Mutating a minibinder against coenzyme PQQ synthesis D

The target was coenzyme PQQ synthesis D from Micromonosporaceae.

Target sequence: MRVRLEQGIVARVTRNGQLELISERSGLRYRFGATAAAMWIALQQQGGSLEQAAGVLAWQWSADPVATRRDFDVWLEDMLRAGLVRVE

Starting binder sequence: MELEELLYELLKEISPEQADKIIRKLHRVARKSSDEDKERLYQIIVLLYYEVSQGKPEELAEDIANLASGLSPEVKEKVYDIVKEVIEESQ

Folding the sequences together gives this model.
């Protein structure tokens, strides 16, 4: 399973370490905290692979892999519902 | 030496291995920290994780130091010690 930004959505990590997604179509900006930024960065480093990104993040944060994957899934569901990402 | 200056020394020639080591150590500190310090440490971690490619070590050092200035004194000291340790190990 691979996660991609929807068409017309751009992402940036802000200078204070947060995640911002911007819809080019509507101009709406969605701001997320540092945990979401870390999840997003892990996804980019793993080519959008959800499973590999969750594993890498759990290892780096010394966290339980099952709990980390569940946090990823909750975040992903929110992003899908908001139309900000798509699954391939 | 002030934290910003120490961070600049680290960041001007930071390797991926050094960045990973610092991120892991900071995360361990964050797990044991208050909610406020924890979020601020996560912001620092994200900057290290993402902005290594920014190519402006002076700006990154300033941004991280500004975030660290709001940490409790105990946690700020741990951040300082971690950065110093990683620099000294690469000497």
């Amino acid at each position: 399973m691979r996660v991609r930004l929807e068409q017309g959505i751009v992402a940036r990590v802000t200078r204070n370490g947060q995640l911002e997604l911007i819809s080019e179509r509507s101009g709406l900006r969605y701001r997320f905290g540092a945990t979401a930024a870390a999840m997003w960065i892990a996804l980019q480093q793993q080519g959008g692979s959800l499973e590999q990104a969750a594993g890498v993040l759990a290892w780096q944060w010394s966290a339980d892999p099952v709990a980390t994957r569940r946090d990823f899934d909750v975040w992903l569901e929110d992003m899908l519902r908001a139309g900000l990402v798509r699954v391939e | 030496m002030e934290l910003e200056e120490l961070l600049y020394e680290l960041l001007k020639e930071i390797s991926p291995e050094q960045a990973d080591k610092i991120i892991r150590k900071l995360h361990r500190v964050a797990r044991k920290s208050s909610d406020e310090d924890k979020e601020r440490l996560y912001q620092i971690i994200v900057l290290l994780y993402y902005e290594v490619s920014q190519g402006k070590p002076e700006e990154l050092a300033e941004d991280i130091a500004n975030l660290a200035s709001g940490l409790s004194p105990e946690v700020k000291e741990k951040v300082y010690d971690i950065v110093k340790e990683v620099i000294e190990e690469s000497q």

Every structure and every effect on binding described here was computed rather than measured.

The first mutant carried L67K, in the binder's fourth helix, where the leucine only grazed the target's N16. The mutation was expected to weaken the complex. The mutant had no reliable docked position, perhaps because a charged lysine suited this spot less well than a hydrophobic side chain.

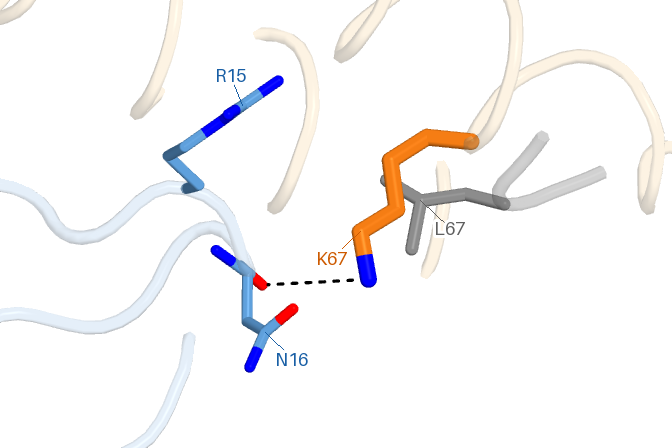
L67K near the target's R15 and N16, with the old side chain in gray, the new one in orange and target residues in blue. In every panel, a dashed line is a polar contact in that particular model; some don't hold up in repeat predictions, and the text doesn't count them.

R24Y and R28E came together in the second helix. R24 had rested against the target's W59 and hydrogen-bonded to its backbone, while R28 just brushed the target's S62. Adding the pair made predicted binding weaker, and the binder's placement became uncertain. Losing the R24 hydrogen bond was a plausible cause, but neither mutation was tested alone.

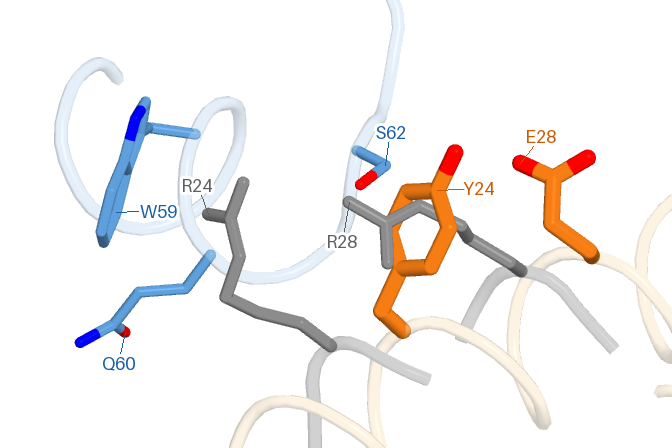
R24Y and R28E with the target's W59, Q60 and S62.

Y50F removed the hydroxyl from a third-helix tyrosine that lay against the target's V13 and I41. With it applied, computed binding went down sharply, and no convincing complex emerged. Phenylalanine would normally suit such hydrophobic neighbors, so the hydroxyl may have had a role that the contacts did not reveal.

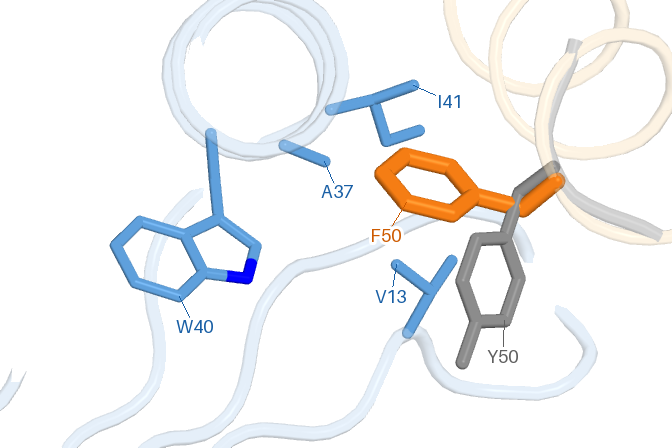
Y50F, laid onto the parent's pose, with the target's V13, A37, W40 and I41.

E39M replaced a third-helix glutamate that had only a glancing contact with the target's A34. It badly impaired predicted binding and left the docking unresolved. So faint a contact did not explain the loss, though the negative charge may have mattered.

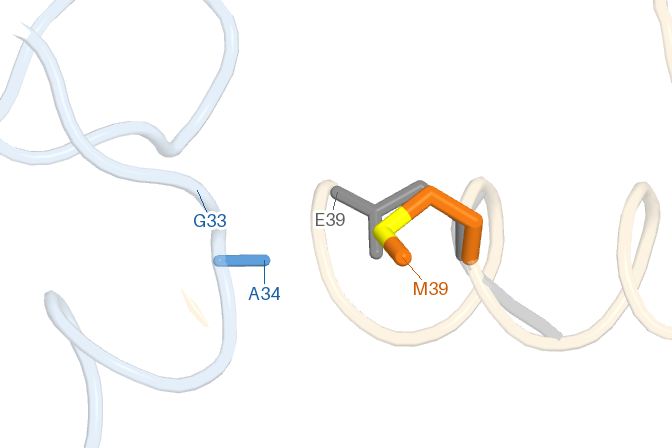
E39M, laid onto the parent's pose, beside the target's G33 and A34.

D63E lengthened a fourth-helix aspartate that sat against the target's R15 and formed a salt bridge with it. The substitution greatly reduced predicted affinity, with no dependable binding mode. Since the charge was the same, the extra methylene probably put the carboxylate in the wrong place.

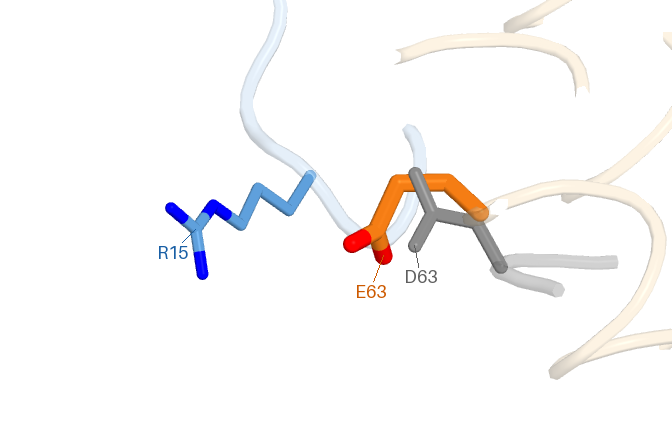
D63E beside the target's R15.

E39Y put an aromatic ring in place of the glutamate at the edge of the target's A34. Modelled binding came out far weaker than for the parent. This mutant could not be placed with confidence either, and like methionine, tyrosine lacked the carboxylate.

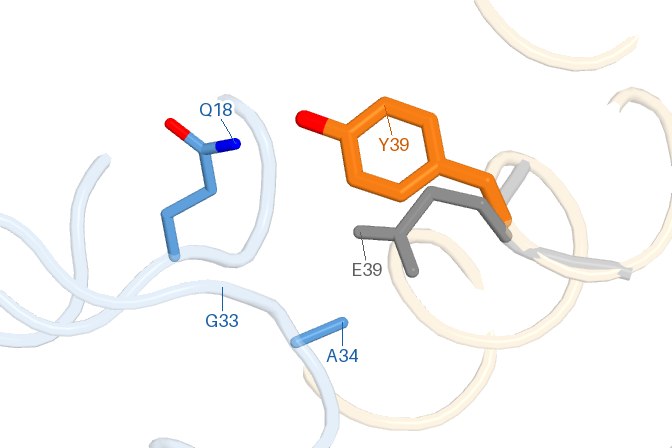
E39Y, laid onto the parent's pose, with the target's Q18, G33 and A34.

R28Q neutralized the second-helix arginine that skimmed the target's S62. It was expected to leave the complex about as strong as before. Glutamine made the same faint contact, and the binder's Y49 picked up the target's L57. The positive charge at 28 seemed dispensable, but the starting design remained the parent.

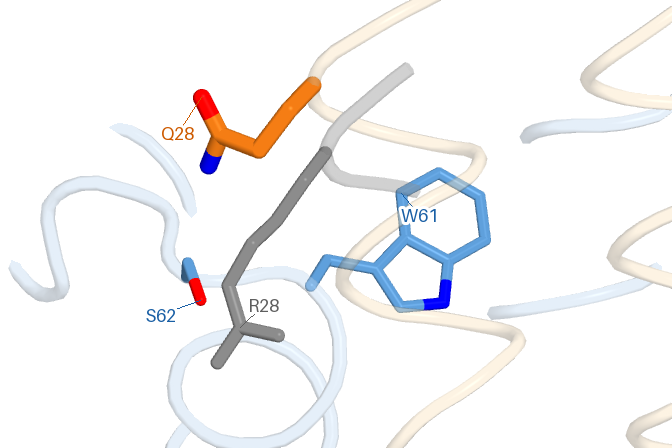
R28Q near the target's W61 and S62.

L47W enlarged a third-helix leucine that nestled against the target's R15 and G17. Adding it made predicted binding much weaker, and the binder found no settled position. Glycine has no side chain, so the leucine was lying close to the target's backbone, probably with little room for an indole.

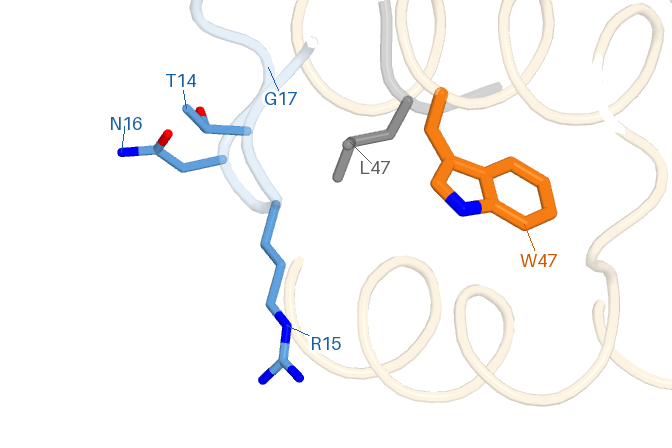
L47W with the target's T14, R15, N16 and G17.

V46Y changed the adjacent valine, which fitted among the target's G17, A34, A37 and A38. Computed binding fell steeply, and no trustworthy complex formed. A glycine and three alanines let a helix approach very closely, and a tyrosine likely held the two surfaces apart.

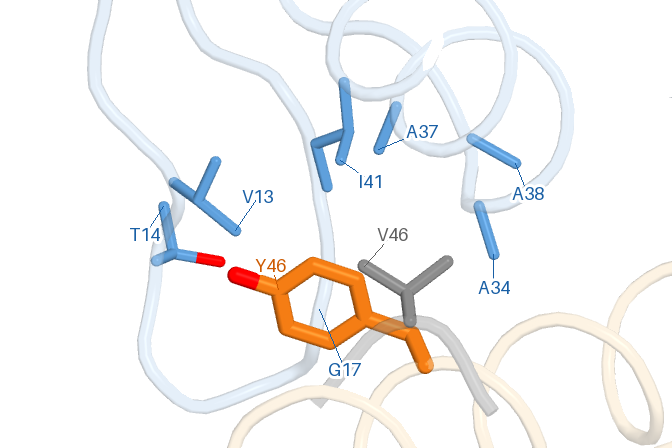
V46Y among the target's G17, A34, A37, A38 and nearby residues.

E39K reversed the charge of the glutamate bordering the target's A34. It severely impaired predicted binding, again without a clear docking. A34 lies at the start of a target helix, where exposed backbone NH groups tend to favor a negative charge, which might explain all three results so far at this position.

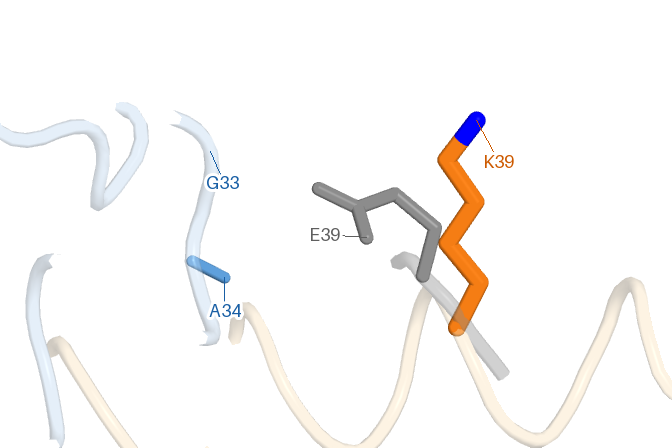
E39K beside the target's G33 and A34.

E51F replaced a third-helix glutamate that had no consistent contact with the target. The substitution enhanced predicted affinity. The new ring lay on the target's V13 and T14, probably burying strand surface that the glutamate had left unused. The binder's L47 also reached the target's N16, and the backbone of binder E59 hydrogen-bonded to target R15. Meanwhile, binder D20 and R31 lost their hydrogen bonds to target Q60 and S62, and binder Y49 stopped packing against target Q45. This mutant became the parent.

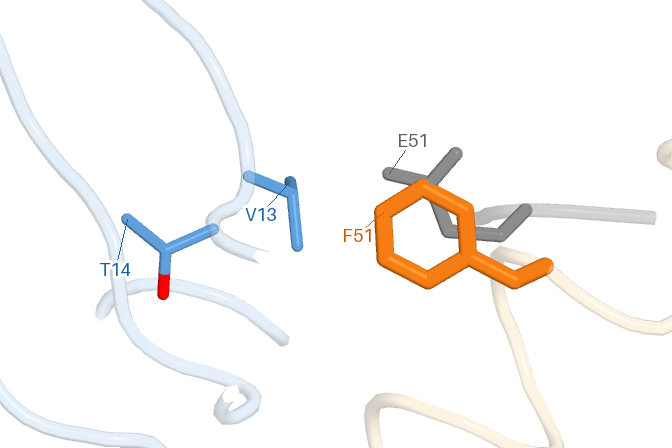
E51F with the target's V13 and T14.

Y50F was then tried in the new parent, where the tyrosine still touched the target's V13 and I41. Modelled binding came out weaker than for the parent. Phenylalanine kept both contacts, but the binder's F51 slipped off V13, and the backbone bond from binder E59 to target R15 disappeared. The hydroxyl may have helped to seat this end of the helix.

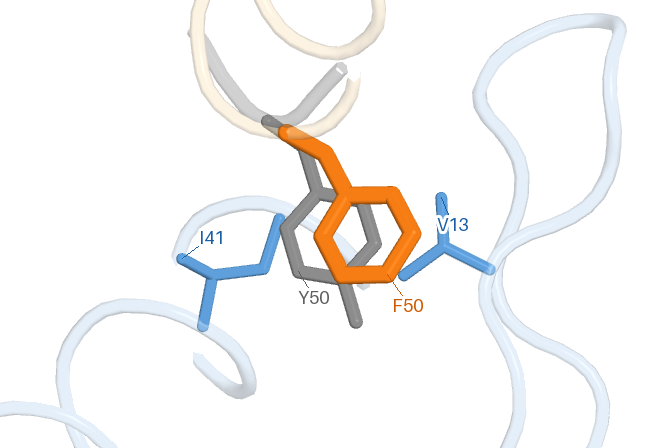
Y50F with the target's V13 and I41.

Q43A and E59A trimmed two polar binder residues. Q43, in the third helix, had hydrogen-bonded to the backbone of the target's N16, and E59, in the fourth, had bonded through its own backbone to the target's R15. The pair was expected to weaken the complex. A43 only skimmed N16 and G17, and A59 had no lasting contact. The binder's D63 gained packing against R15, but its E39, L47 and F51 lost contacts with the target's A34, N16 and V13, respectively. The missing hydrogen bonds probably loosened the fit, though the blame could not be divided between the mutations.

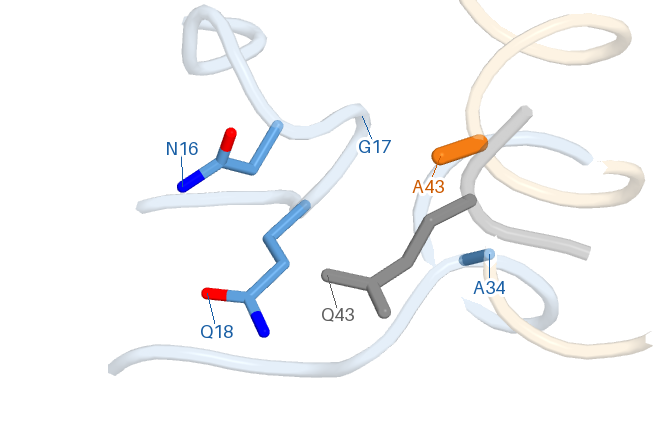
Q43A with the target's N16, G17, Q18 and A34.

E39D shortened the glutamate, which in this parent hydrogen-bonded to the backbone of the target's A34. It made predicted binding far weaker, with no credible docked structure. Charge alone was apparently not enough, and the carboxylate seemed to need the reach of glutamate.

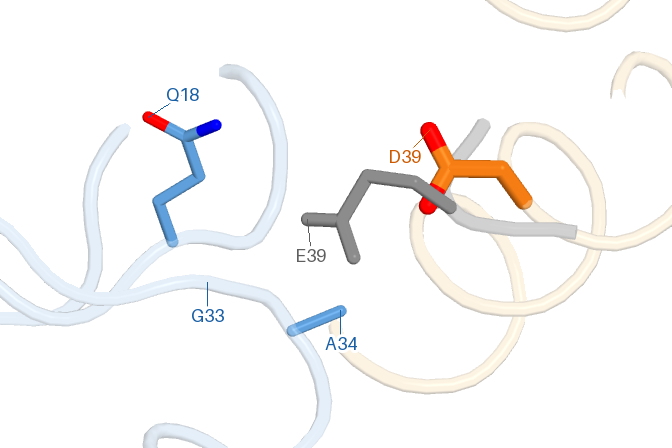
E39D with the target's Q18, G33 and A34.

I23T was next combined with E39D. The binder's I23, in the second helix, had lightly touched the target's W61, and E39 had its bond to the target's A34. Computed binding dropped heavily, and the placement was again unreliable. E39D had done as much by itself, so this said little about I23T except that it offered no rescue.

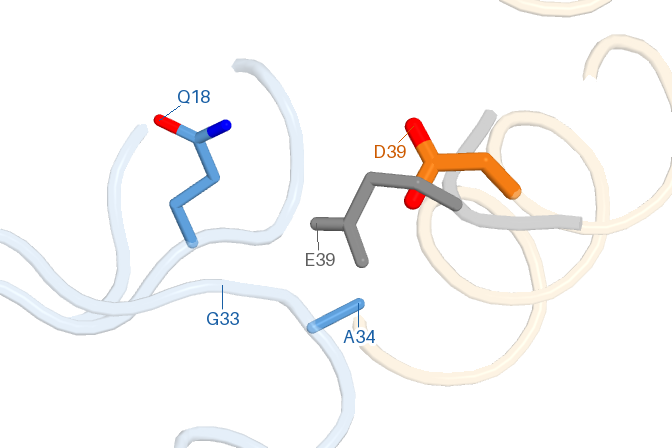
E39D, from the double mutant, with the target's Q18, G33 and A34.

E88K reversed a charge in the fifth helix, at a position with no stable target contact. It improved predicted binding. The lysine stayed clear of the target too, although the binder's I23 and Y49 now packed against target W61, and binder F51 against target R15. The contacts did not explain how such a remote change produced these shifts. The mutation was carried forward alongside E51F.

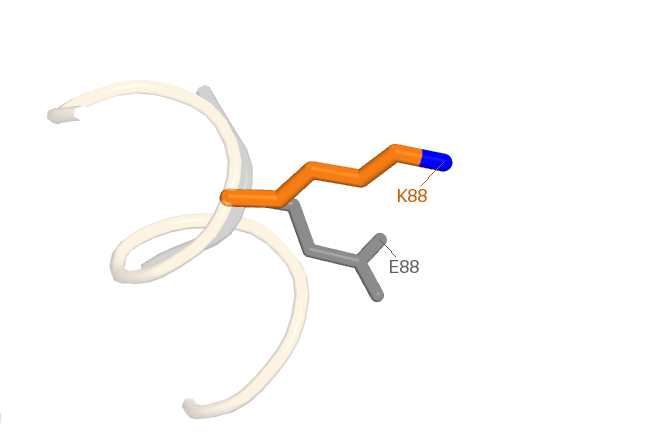
E88K, with no target residue close enough to be drawn.

L47Y replaced the leucine that now lay along the target's R15, N16 and G17. The substitution strongly reduced predicted affinity and gave no well-defined complex. As with tryptophan, an aromatic ring was probably too bulky against this loop.

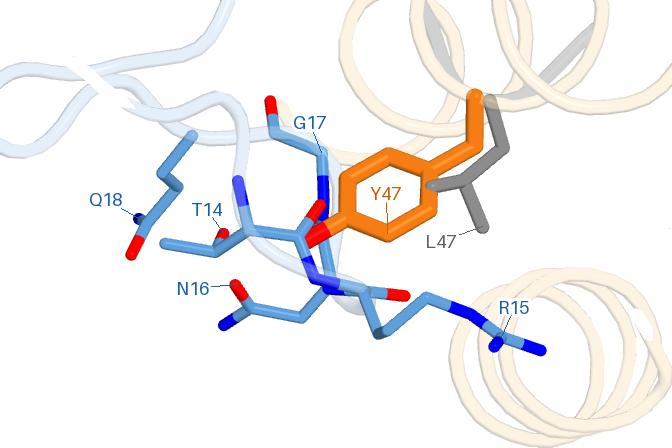
L47Y, laid onto the parent's pose, along the target's T14 to Q18.

Y42L and Y49M exchanged two third-helix tyrosines. Y42 had leaned on the target's W61, while Y49 had touched the target's I41, L57 and W61 and hydrogen-bonded to its Q45 and Q60. With both mutations, modelled binding came out stronger than for the parent. L42 kept the W61 contact, and M49 settled against the target's A38, I41 and W61 without the hydrogen bonds. The binder's R24 gained packing on target W59, V46 did so on target A38, and R31 regained its bond to the backbone of target S62, while I23 lost its packing on W61. Slimmer hydrophobic side chains may have allowed a snugger fit, but neither mutation could be credited alone. Both were kept.

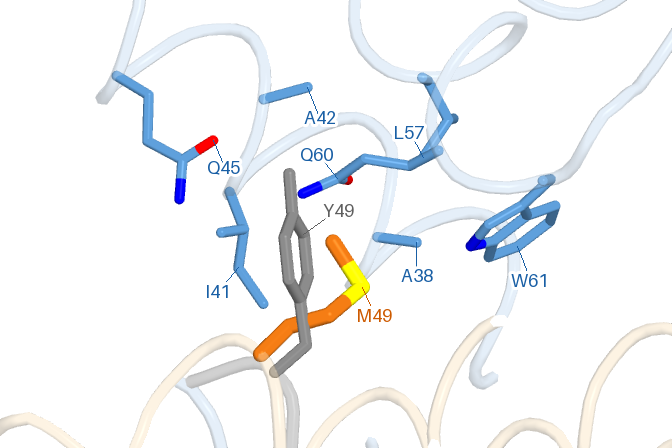
Y49M with the target's A38, I41, Q45, L57, Q60 and W61.

The best design carried Y42L, Y49M, E51F and E88K. Its interface was modelled with confidence, and it was predicted to bind far better than the start.

Final binder sequence: MELEELLYELLKEISPEQADKIIRKLHRVARKSSDEDKERLLQIIVLLMYFVSQGKPEELAEDIANLASGLSPEVKEKVYDIVKEVIKESQ

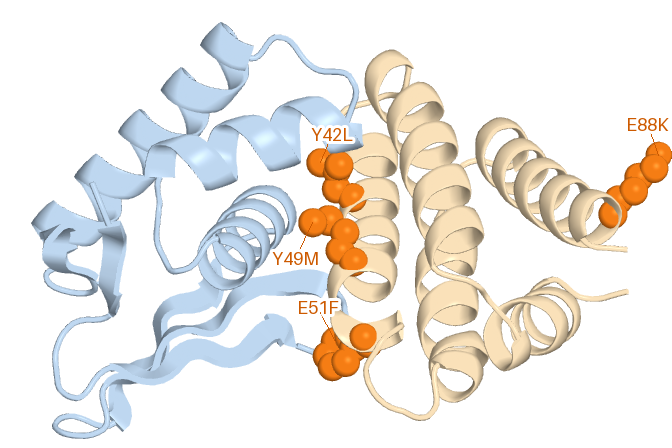
The final complex, with the target in pale blue, the binder in pale orange and the side chains that differ from the start as orange spheres.

For this target, the predictions favored a closely seated, largely hydrophobic third helix. The binder needed a small V46 against the target's glycine and alanines, and an aliphatic L47 along the target's R15 and G17. Aromatic rings fared poorly at both positions but suited 50 and 51, over the target's V13, with tyrosine preferred to phenylalanine at 50. Binder L42, I45 and M49 supplied aliphatic packing around the target's W61.

Around that core, the predictions favored polar groups of just the right length: glutamate at binder position 39 for the backbone of target A34, and aspartate at 63 for target R15. Binder Q43 bonded to the backbone of target N16, and binder R24, H27 and R31 to the backbone of target W59, W61 and S62, although none of those four was tested alone. Lysine was favored at 88 for unclear reasons. The changes to avoid were bulk at 46 or 47, lysine at 67, loss of the Y50 hydroxyl, and replacement of E39 or D63, even by the other acidic residue.